# Fitting a minibinder to a bacterial ferredoxin domain

The surface this binder covers is made of a loop, the short helix that follows it and the neighbouring strands, with nonpolar side chains in the middle and charged ones around the rim. It belongs to a bacterial 4Fe-4S ferredoxin protein, which the 77-residue minibinder meets with its helices 3 and 4. All structures and binding effects described here are computed, and none is measured.

Target sequence: MRTERIVLHFPKELADKPIIVNLVKKFDLDFNILKATITPDAEGVMVLEISGEDDNFLKGIEYLKDLGVSIQPLSKDVIWLEEKCVHCGYCVSYCPTKALYRNEKTLMVGFDSQKCTACGVCIEICPYNAMEMKIFV

Starting binder: GSKVMAIYAKLVKMAEAGNLDKKKADKLFDKLNDTDAQRIFWMLGEEAEKYKDDEKIAQLLLKQAQRALKYVARKNN

Modelled complex:
Amino acid sequence: MRTERIVLHFPKELADKPIIVNLVKKFDLDFNILKATITPDAEGVMVLEISGEDDNFLKGIEYLKDLGVSIQPLSKDVIWLEEKCVHCGYCVSYCPTKALYRNEKTLMVGFDSQKCTACGVCIEICPYNAMEMKIFV
Amino acid sequence: GSKVMAIYAKLVKMAEAGNLDKKKADKLFDKLNDTDAQRIFWMLGEEAEKYKDDEKIAQLLLKQAQRALKYVARKNN
């Protein structure tokens, strides 16, 4: 059993094919649409959260690729809104990769996005809403 | 065809009214086959782009698109 967030790029000729329905019917996968952008120019971009058994997940991905759907892992960014941060440091002890840290000289909080795995814990615990999740497509 | 367009129009009106009328929407979804559900999703997604200044309506359109896909995918199980 796995759950993955992926970005799908649909060519326009797939707009009338039951490709998403078939993820459920043929591969017993569940899904949630996190974001969808469908432009008049003929391409749909969708962020899906897909879950199911590992083998079925892999078969579903190959099914999508065989139809011409481009698939990429979701690029997720946690964004630090420095102007909302009061530098209390509460989040630092909860960051598993130390992407959030306290500067040893200034004692102010810093954020190294290169170390962030986008786990989202800091977003849940910050009482000042200084951390946000941005999902790139 | 014209059946899909009529269902699409009704789903858009529900979202524009600010409501997700689940019982009415489910009756409409009953009329969709697998291909129709994909078409409805695509059209609702395109419509949601027109409401970038009204995030609530855009989200209702996308939620209905997801519901249509899940409803049709499940009714043959």
């Amino acid at each position: 059993m796995r759950t993955e967030r992926i970005v799908l790029h649909f060519p326009k000729e797939l707009a009338d094919k039951p490709i998403i329905v078939n993820l459920v019917k043929k591969f017993d996968l569940d899904f949630n649409i996190l974001k969808a952008t469908i432009t008049p120019d003929a391409e749909g971009v969708m962020v899906l959260e897909i879950s199911g058994e590992d083998d079925n997940f892999l078969k579903g991905i190959e099914y999508l690729k065989d139809l011409g759907v481009s698939i990429q892992p979701l690029s997720k960014d946690v964004i630090w809104l420095e102007e909302k941060c009061v530098h209390c440091g509460y989040c630092v002890s909860y960051c598993p990769t130390k992407a959030l840290y306290r500067n040893e000289k200034t004692l102010m909080v810093g954020f190294d996005s290169q170390k962030c795995t986008a786990c989202g814990v800091c977003i849940e615990i910050c009482p000042y809403n200084a951390m946000e999740m941005k999902i790139f497509v | 065809g014209s059946k899909v367009m009529a269902i699409y129009a009704k789903l858009v009106k529900m979202a524009e009214a600010g409501n997700l009328d689940k019982k009415k929407a489910d009756k409409l979804f009953d009329k969709l086959n697998d291909t129709d559900a994909q078409r409805i999703f695509w059209m609702l997604g395109e419509e949601a782009e027109k409401y970038k200044d009204d995030e609530k309506i855009a989200q209702l359109l996308l939620k209905q698109a997801q519901r249509a896909l899940k409803y049709v995918a499940r009714k043959n199980n």

Each design makes substitutions in the parent sequence, meaning the best binder up to that point, and is compared with it.

## Helix 3 and the target's loop

What does D34V+W42F do? Predicted binding is sharply reduced, and the model finds no reliable placement for the binder. In the parent, D34 forms a salt bridge with target K25, while W42 lies against target F10, A15, I38 and G44. Valine has no charge and phenylalanine covers less surface, so either substitution could be responsible.

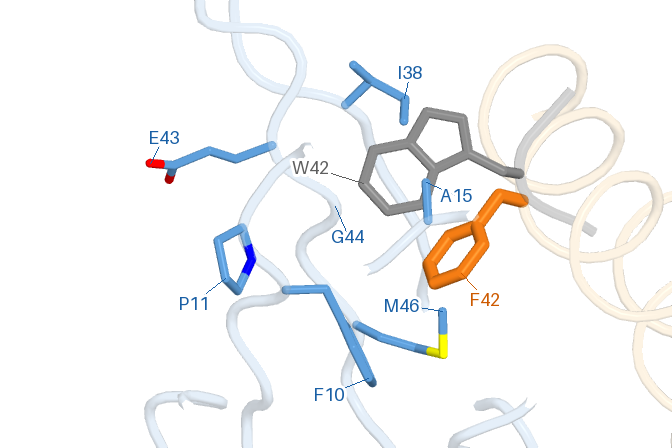
W42F near target F10, A15, I38 and G44, with the old side chain gray, the new one orange and target residues blue. Here and below, any dashes link polar atoms that lie close in one sampled model; the text follows the consensus of the predictions, so the two can differ.

How does Q38R+R39K+L62A compare? It scores far below the parent, with an uncertain binding position. Binder Q38 sits against the target's D16–P18 loop, R39 pairs with target D16, and L62 grazes target A36. Lysine keeps the charge at 39, but arginine at 38 brings a long, positive side chain near target K17, which may be a poor fit.

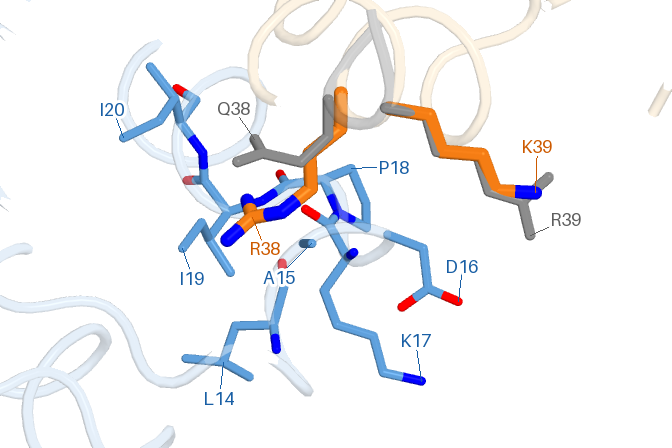
Q38R and R39K, laid onto the parent's pose, beside target D16, K17 and P18.

## Helix 4 and the patch around target F31

What comes of E49N+K70Y+N76Y? The modelled interaction gets weaker. Tyrosine at 70 keeps the hydrogen bond to the backbone of target F31, but replaces the salt bridge to target D30 with a neutral hydrogen bond. Binder N49 adds a backbone bond to target A36, and Y76 only brushes target K25. The lost charge pair is one possible cost, and binder Q66 also shifts its backbone bond from target I33 to F31.

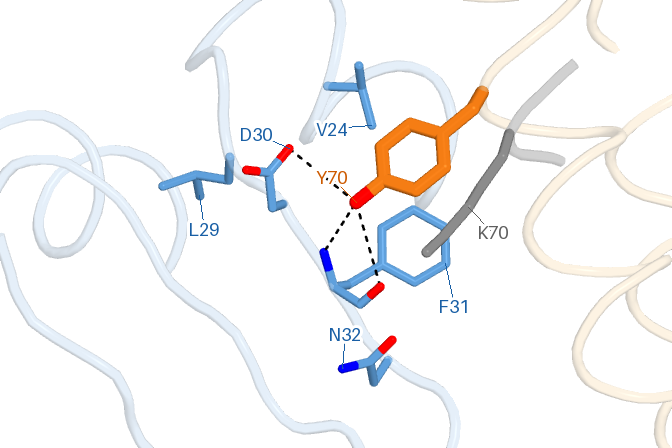
K70Y beside target V24, D30 and F31.

And L69A on its own? Predicted binding is greatly improved, and this design becomes the parent. The leucine rests on target I20 and F31, whereas alanine only skims them and V21. Meanwhile, binder F41 gains contact with target I20 and F31, and binder L62 with target I33. The leucine probably acts as a wedge, and removing it lets its neighbours settle onto the target.

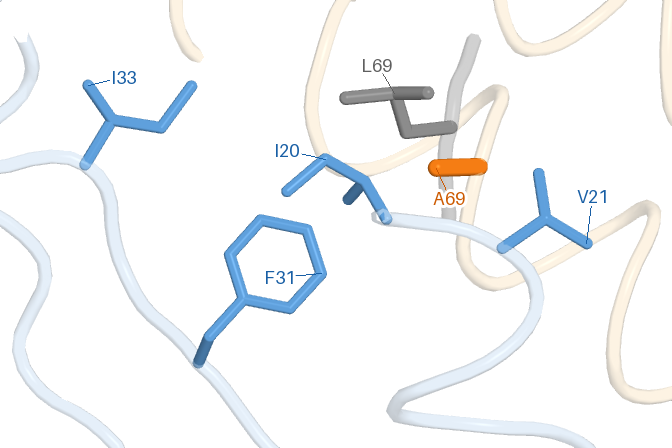
L69A facing target I20, V21, F31 and I33.

Where does R39L+A65I+A73V lead? This design is much less likely to bind, by the model, which cannot settle on a pose. Leucine at 39 cannot keep the salt bridge with target D16. Binder A65 lies near target I33, and A73 sits against target V21, V24 and K25, so branched side chains there could push helix 4 away.

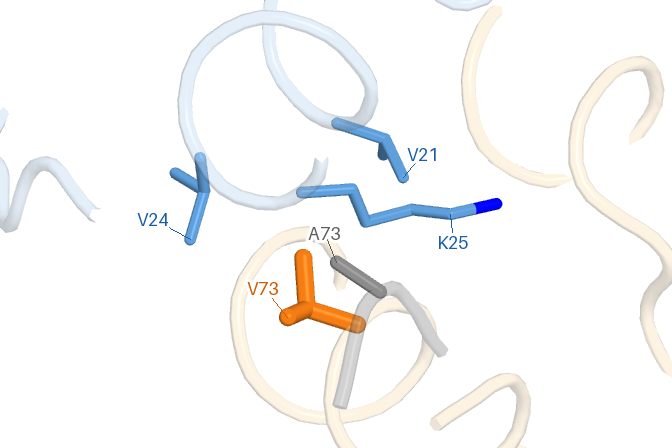
A73V next to target V21, V24 and K25.

## The centre of the interface

What is the effect of Q38E+G45L? It scores above the parent and is carried forward. In the parent, Q38 hydrogen-bonds to the backbone of target I19 and I20, and glutamate extends this to V21. These residues begin a helix, where exposed backbone NH groups suit a negative charge. Leucine at 45 reaches target A36, I38 and M46, filling space that glycine leaves open. Both substitutions look useful, though neither is tested alone.

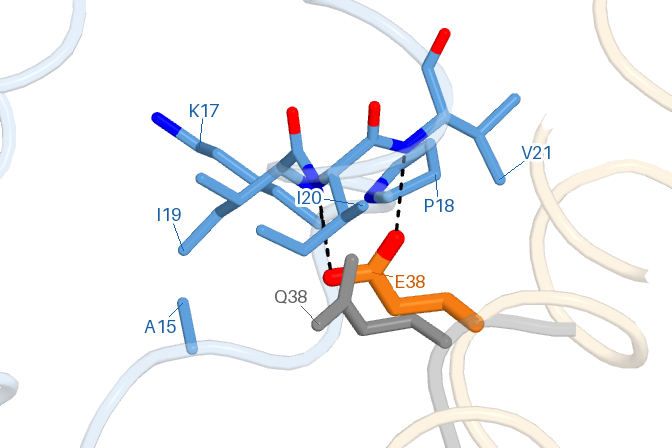
Q38E at the start of the target helix, near P18, I19, I20 and V21.

How does the binder respond to W42L+E46L+K70S? The modelled interaction gets much weaker. Binder W42 covers target F10, I20, I38 and M46, while leucine makes only glancing contacts in the area. Serine at 70 loses both the salt bridge to target D30 and the backbone bond to target F31. Position 46 touches target P40 either way, so the shortened side chains at 42 and 70 are the likelier causes.

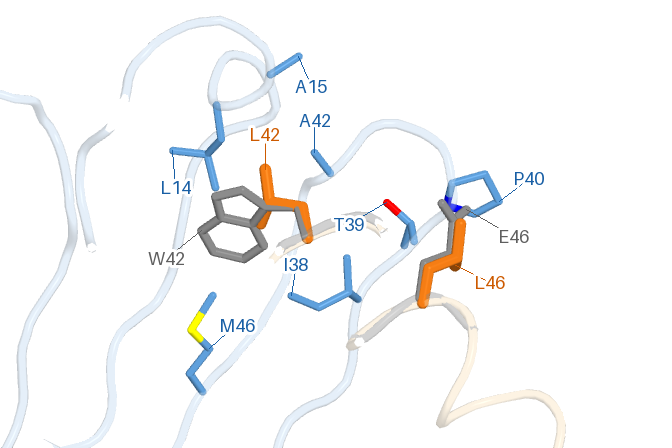
W42L and E46L near target A15, I38, P40 and M46.

What happens with A69S? Predicted binding is heavily reduced. Serine makes contact with target F31, but its hydroxyl enters the nonpolar patch formed with target I20 and V21, where it probably sheds water without gaining a partner. Binder D34 also loses touch with target P18, and binder E49 loses a backbone bond to target I38. Taken with the leucine result, this suggests that position 69 needs to be both small and nonpolar.

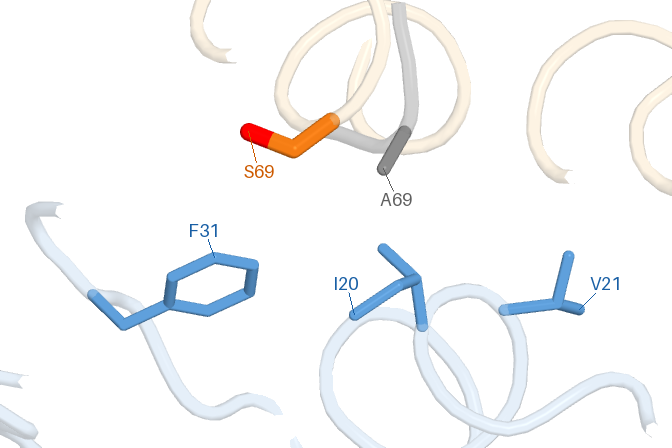
A69S beside target I20, V21 and F31.

How does W42L+E49M+Q66F fare? It scores far below the parent, and no dependable complex emerges. Besides shrinking the tryptophan, it removes polar side chains that bond to the target's strands: binder E49 to the backbone of target I38, and binder Q66 to target N32 and the backbone of I33. Methionine and phenylalanine cannot replace those bonds, although the loss cannot be assigned to any one substitution.

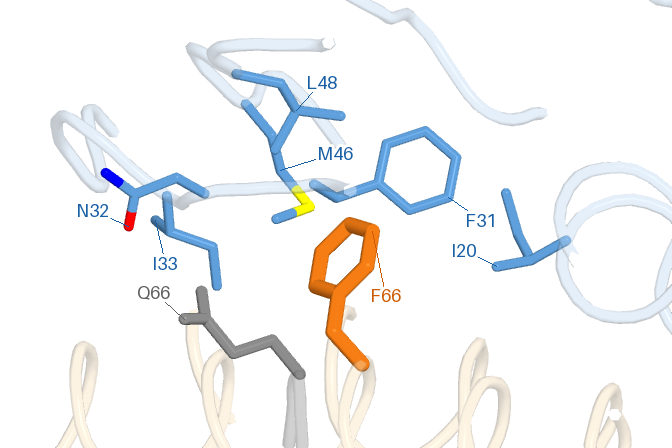
Q66F near target F31, N32 and I33.

What about I40V? Predicted binding is essentially unchanged, so the parent stays. Neither isoleucine nor valine at this helix 3 position makes lasting contact with the target, which fits the lack of effect.

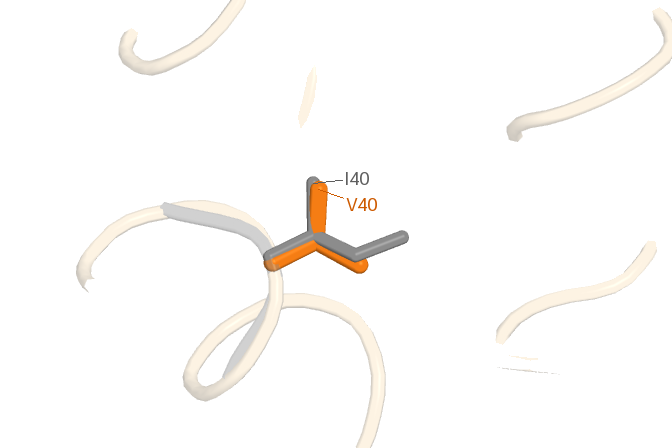
I40V, with no target residue close enough to be drawn.

What does T35V+I40V+F41M give? The design is more likely to bind, by the model, and becomes the parent. Valine at 35 sits more firmly than threonine on target D16 and P18. Methionine at 41 keeps target I20 but gives up the ring's contacts with target F31, I33 and M46, while binder L45 now reaches target I33 and binder R39 pairs with target D16. Since I40V alone has little effect, the gain probably comes from 35, 41 or both, though the mixed contact changes do not fully explain it.

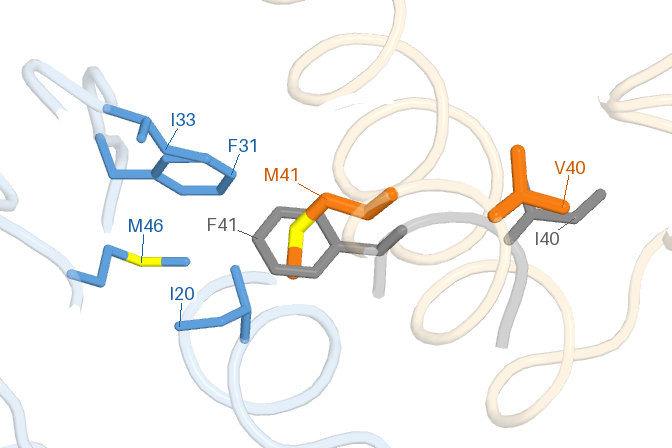
F41M and I40V, with target I20, F31, I33 and M46.

## The target's helix and the rim

What follows from A37G+E38L? The modelled interaction gets far weaker, with no convincing placement. A leucine side chain cannot make the hydrogen bonds that binder E38 forms with the backbone of target I19, I20 and V21. Binder A37 only grazes target V21, but glycine there may also loosen helix 3.

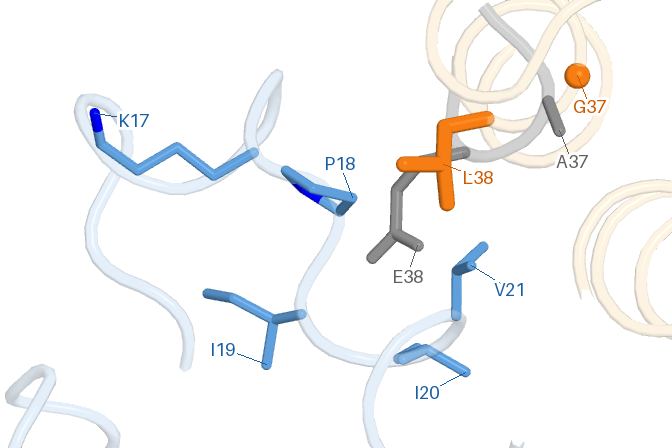
E38L and A37G near target P18, I19, I20 and V21.

How does V35K+E38L+N77W turn out? It scores far below the parent. Leucine at 38 touches target P18 and V21 but makes none of the backbone bonds. Lysine at 35 leaves target D16 and P18, despite its charge being opposite to the aspartate's, and binder D34 loses its salt bridge to target K25. The terminal W77 adds only faint contacts. The start of helix 3 appears to lose its hold.

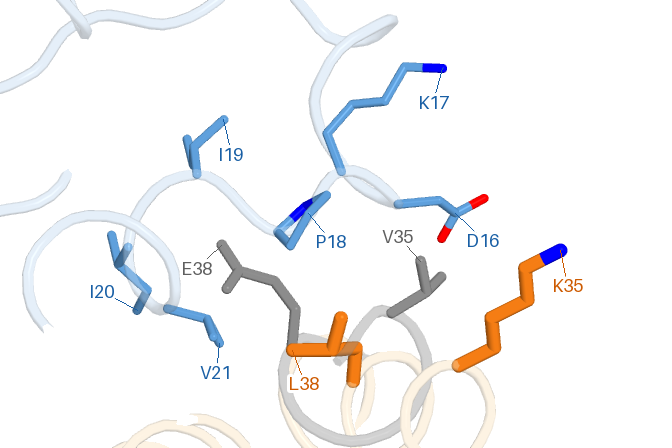
E38L and V35K beside target D16, P18, I19 and V21.

What is predicted for E38A+R39E+A73G? Predicted binding is greatly reduced, and the pose is unresolved. Alanine at 38 cannot cap the target helix, and glutamate at 39 puts a like charge beside target D16. Glycine at 73 removes the methyl group facing target V21, V24 and K25. Any of these could contribute.

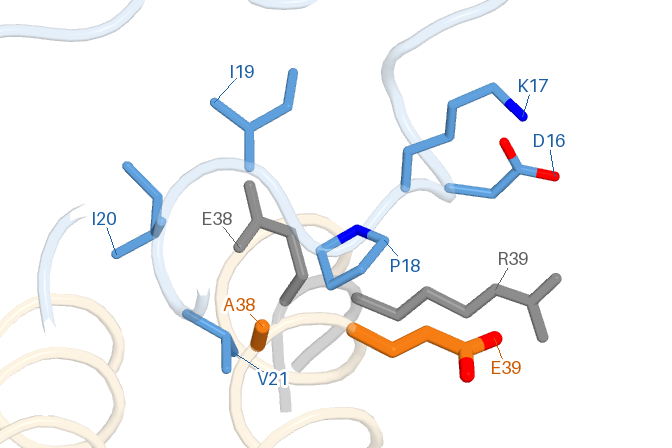
E38A and R39E near target D16, I19, I20 and V21.

What does the model make of V35I+N77M? It scores about level with the parent, which is retained. Isoleucine at 35 keeps contact with target P18 but not D16, and methionine at 77 lies closer against target K25 than asparagine does. These small exchanges at the rim seem to matter little, or to cancel.

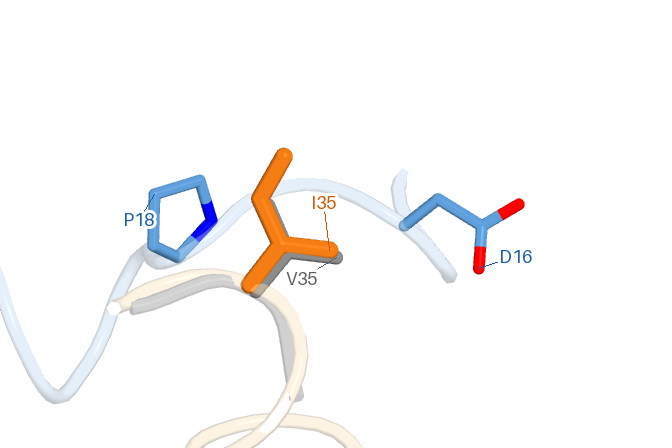
V35I beside target D16 and P18.

What results from Q66T+A73Y+R74V? The binder is much less likely to bind, by the model. Threonine at 66 keeps the backbone bond to target I33 but covers less of the strand. Tyrosine at 73 bonds to target D28 while leaving target V21 and K25. Valine at 74 gives up the arginine's contact with target V24 and salt bridge with target D30. Binder L62 also comes off target I33, suggesting that helix 4 sits less snugly.

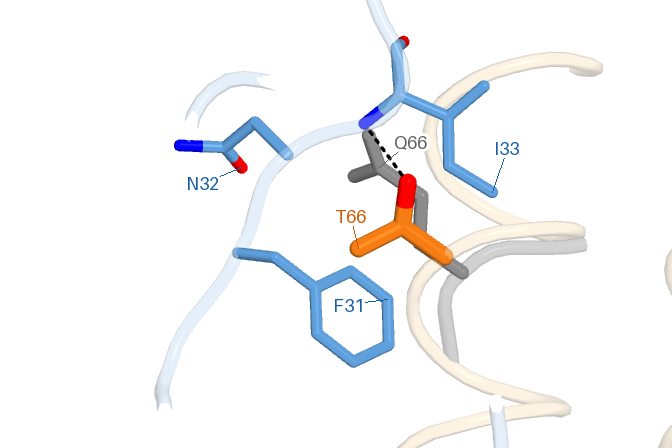
Q66T next to target F31, N32 and I33.

## The whole interface

The best design carries T35V+Q38E+I40V+F41M+G45L+L69A. It scores far above the starting binder, and its interface is predicted with confidence.

Final binder: GSKVMAIYAKLVKMAEAGNLDKKKADKLFDKLNDVDAERVMWMLLEEAEKYKDDEKIAQLLLKQAQRAAKYVARKNN

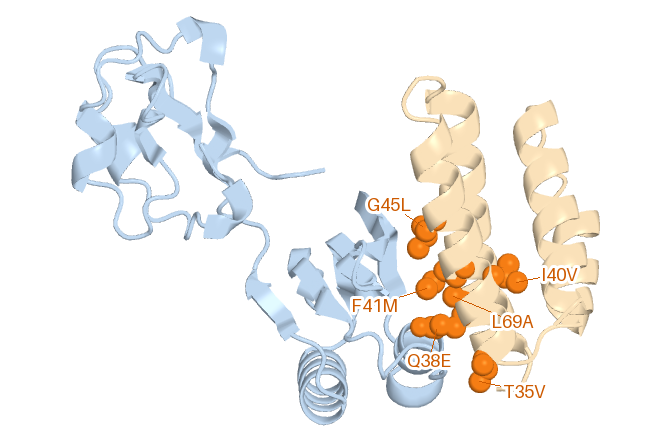
The final complex, with the target pale blue, the binder pale orange and side chains that differ from the start as orange spheres.

The predictions favor a small, nonpolar side chain at binder position 69, facing target I20, V21 and F31. This is the clearest lesson, because single substitutions place alanine well above both leucine and serine.

Most other preferences are inferred from combined substitutions. The model favors a hydrogen-bond acceptor at binder 38, with glutamate capping the backbone of target I19–V21. It favors a large aromatic, W42, over target F10, I38 and M46, with nonpolar V35, M41 and L45 covering target P18, I20, and I33 with A36, respectively. Binder Q66 supplies a hydrogen bond to the target's strand, and A73 fits closely against its helix. At the rim, the favored charges are complementary: binder D34 to target K25, R39 to target D16, and K70 and R74 to target D30.

The predictions argue against bulk or a hydroxyl at binder 69. Designs that lose the acceptor at 38, shrink W42, replace A73 or give up the rim's salt bridges also fare poorly in the model. Conservative substitutions at binder position 40, which makes no lasting contact with the target, appear to matter little.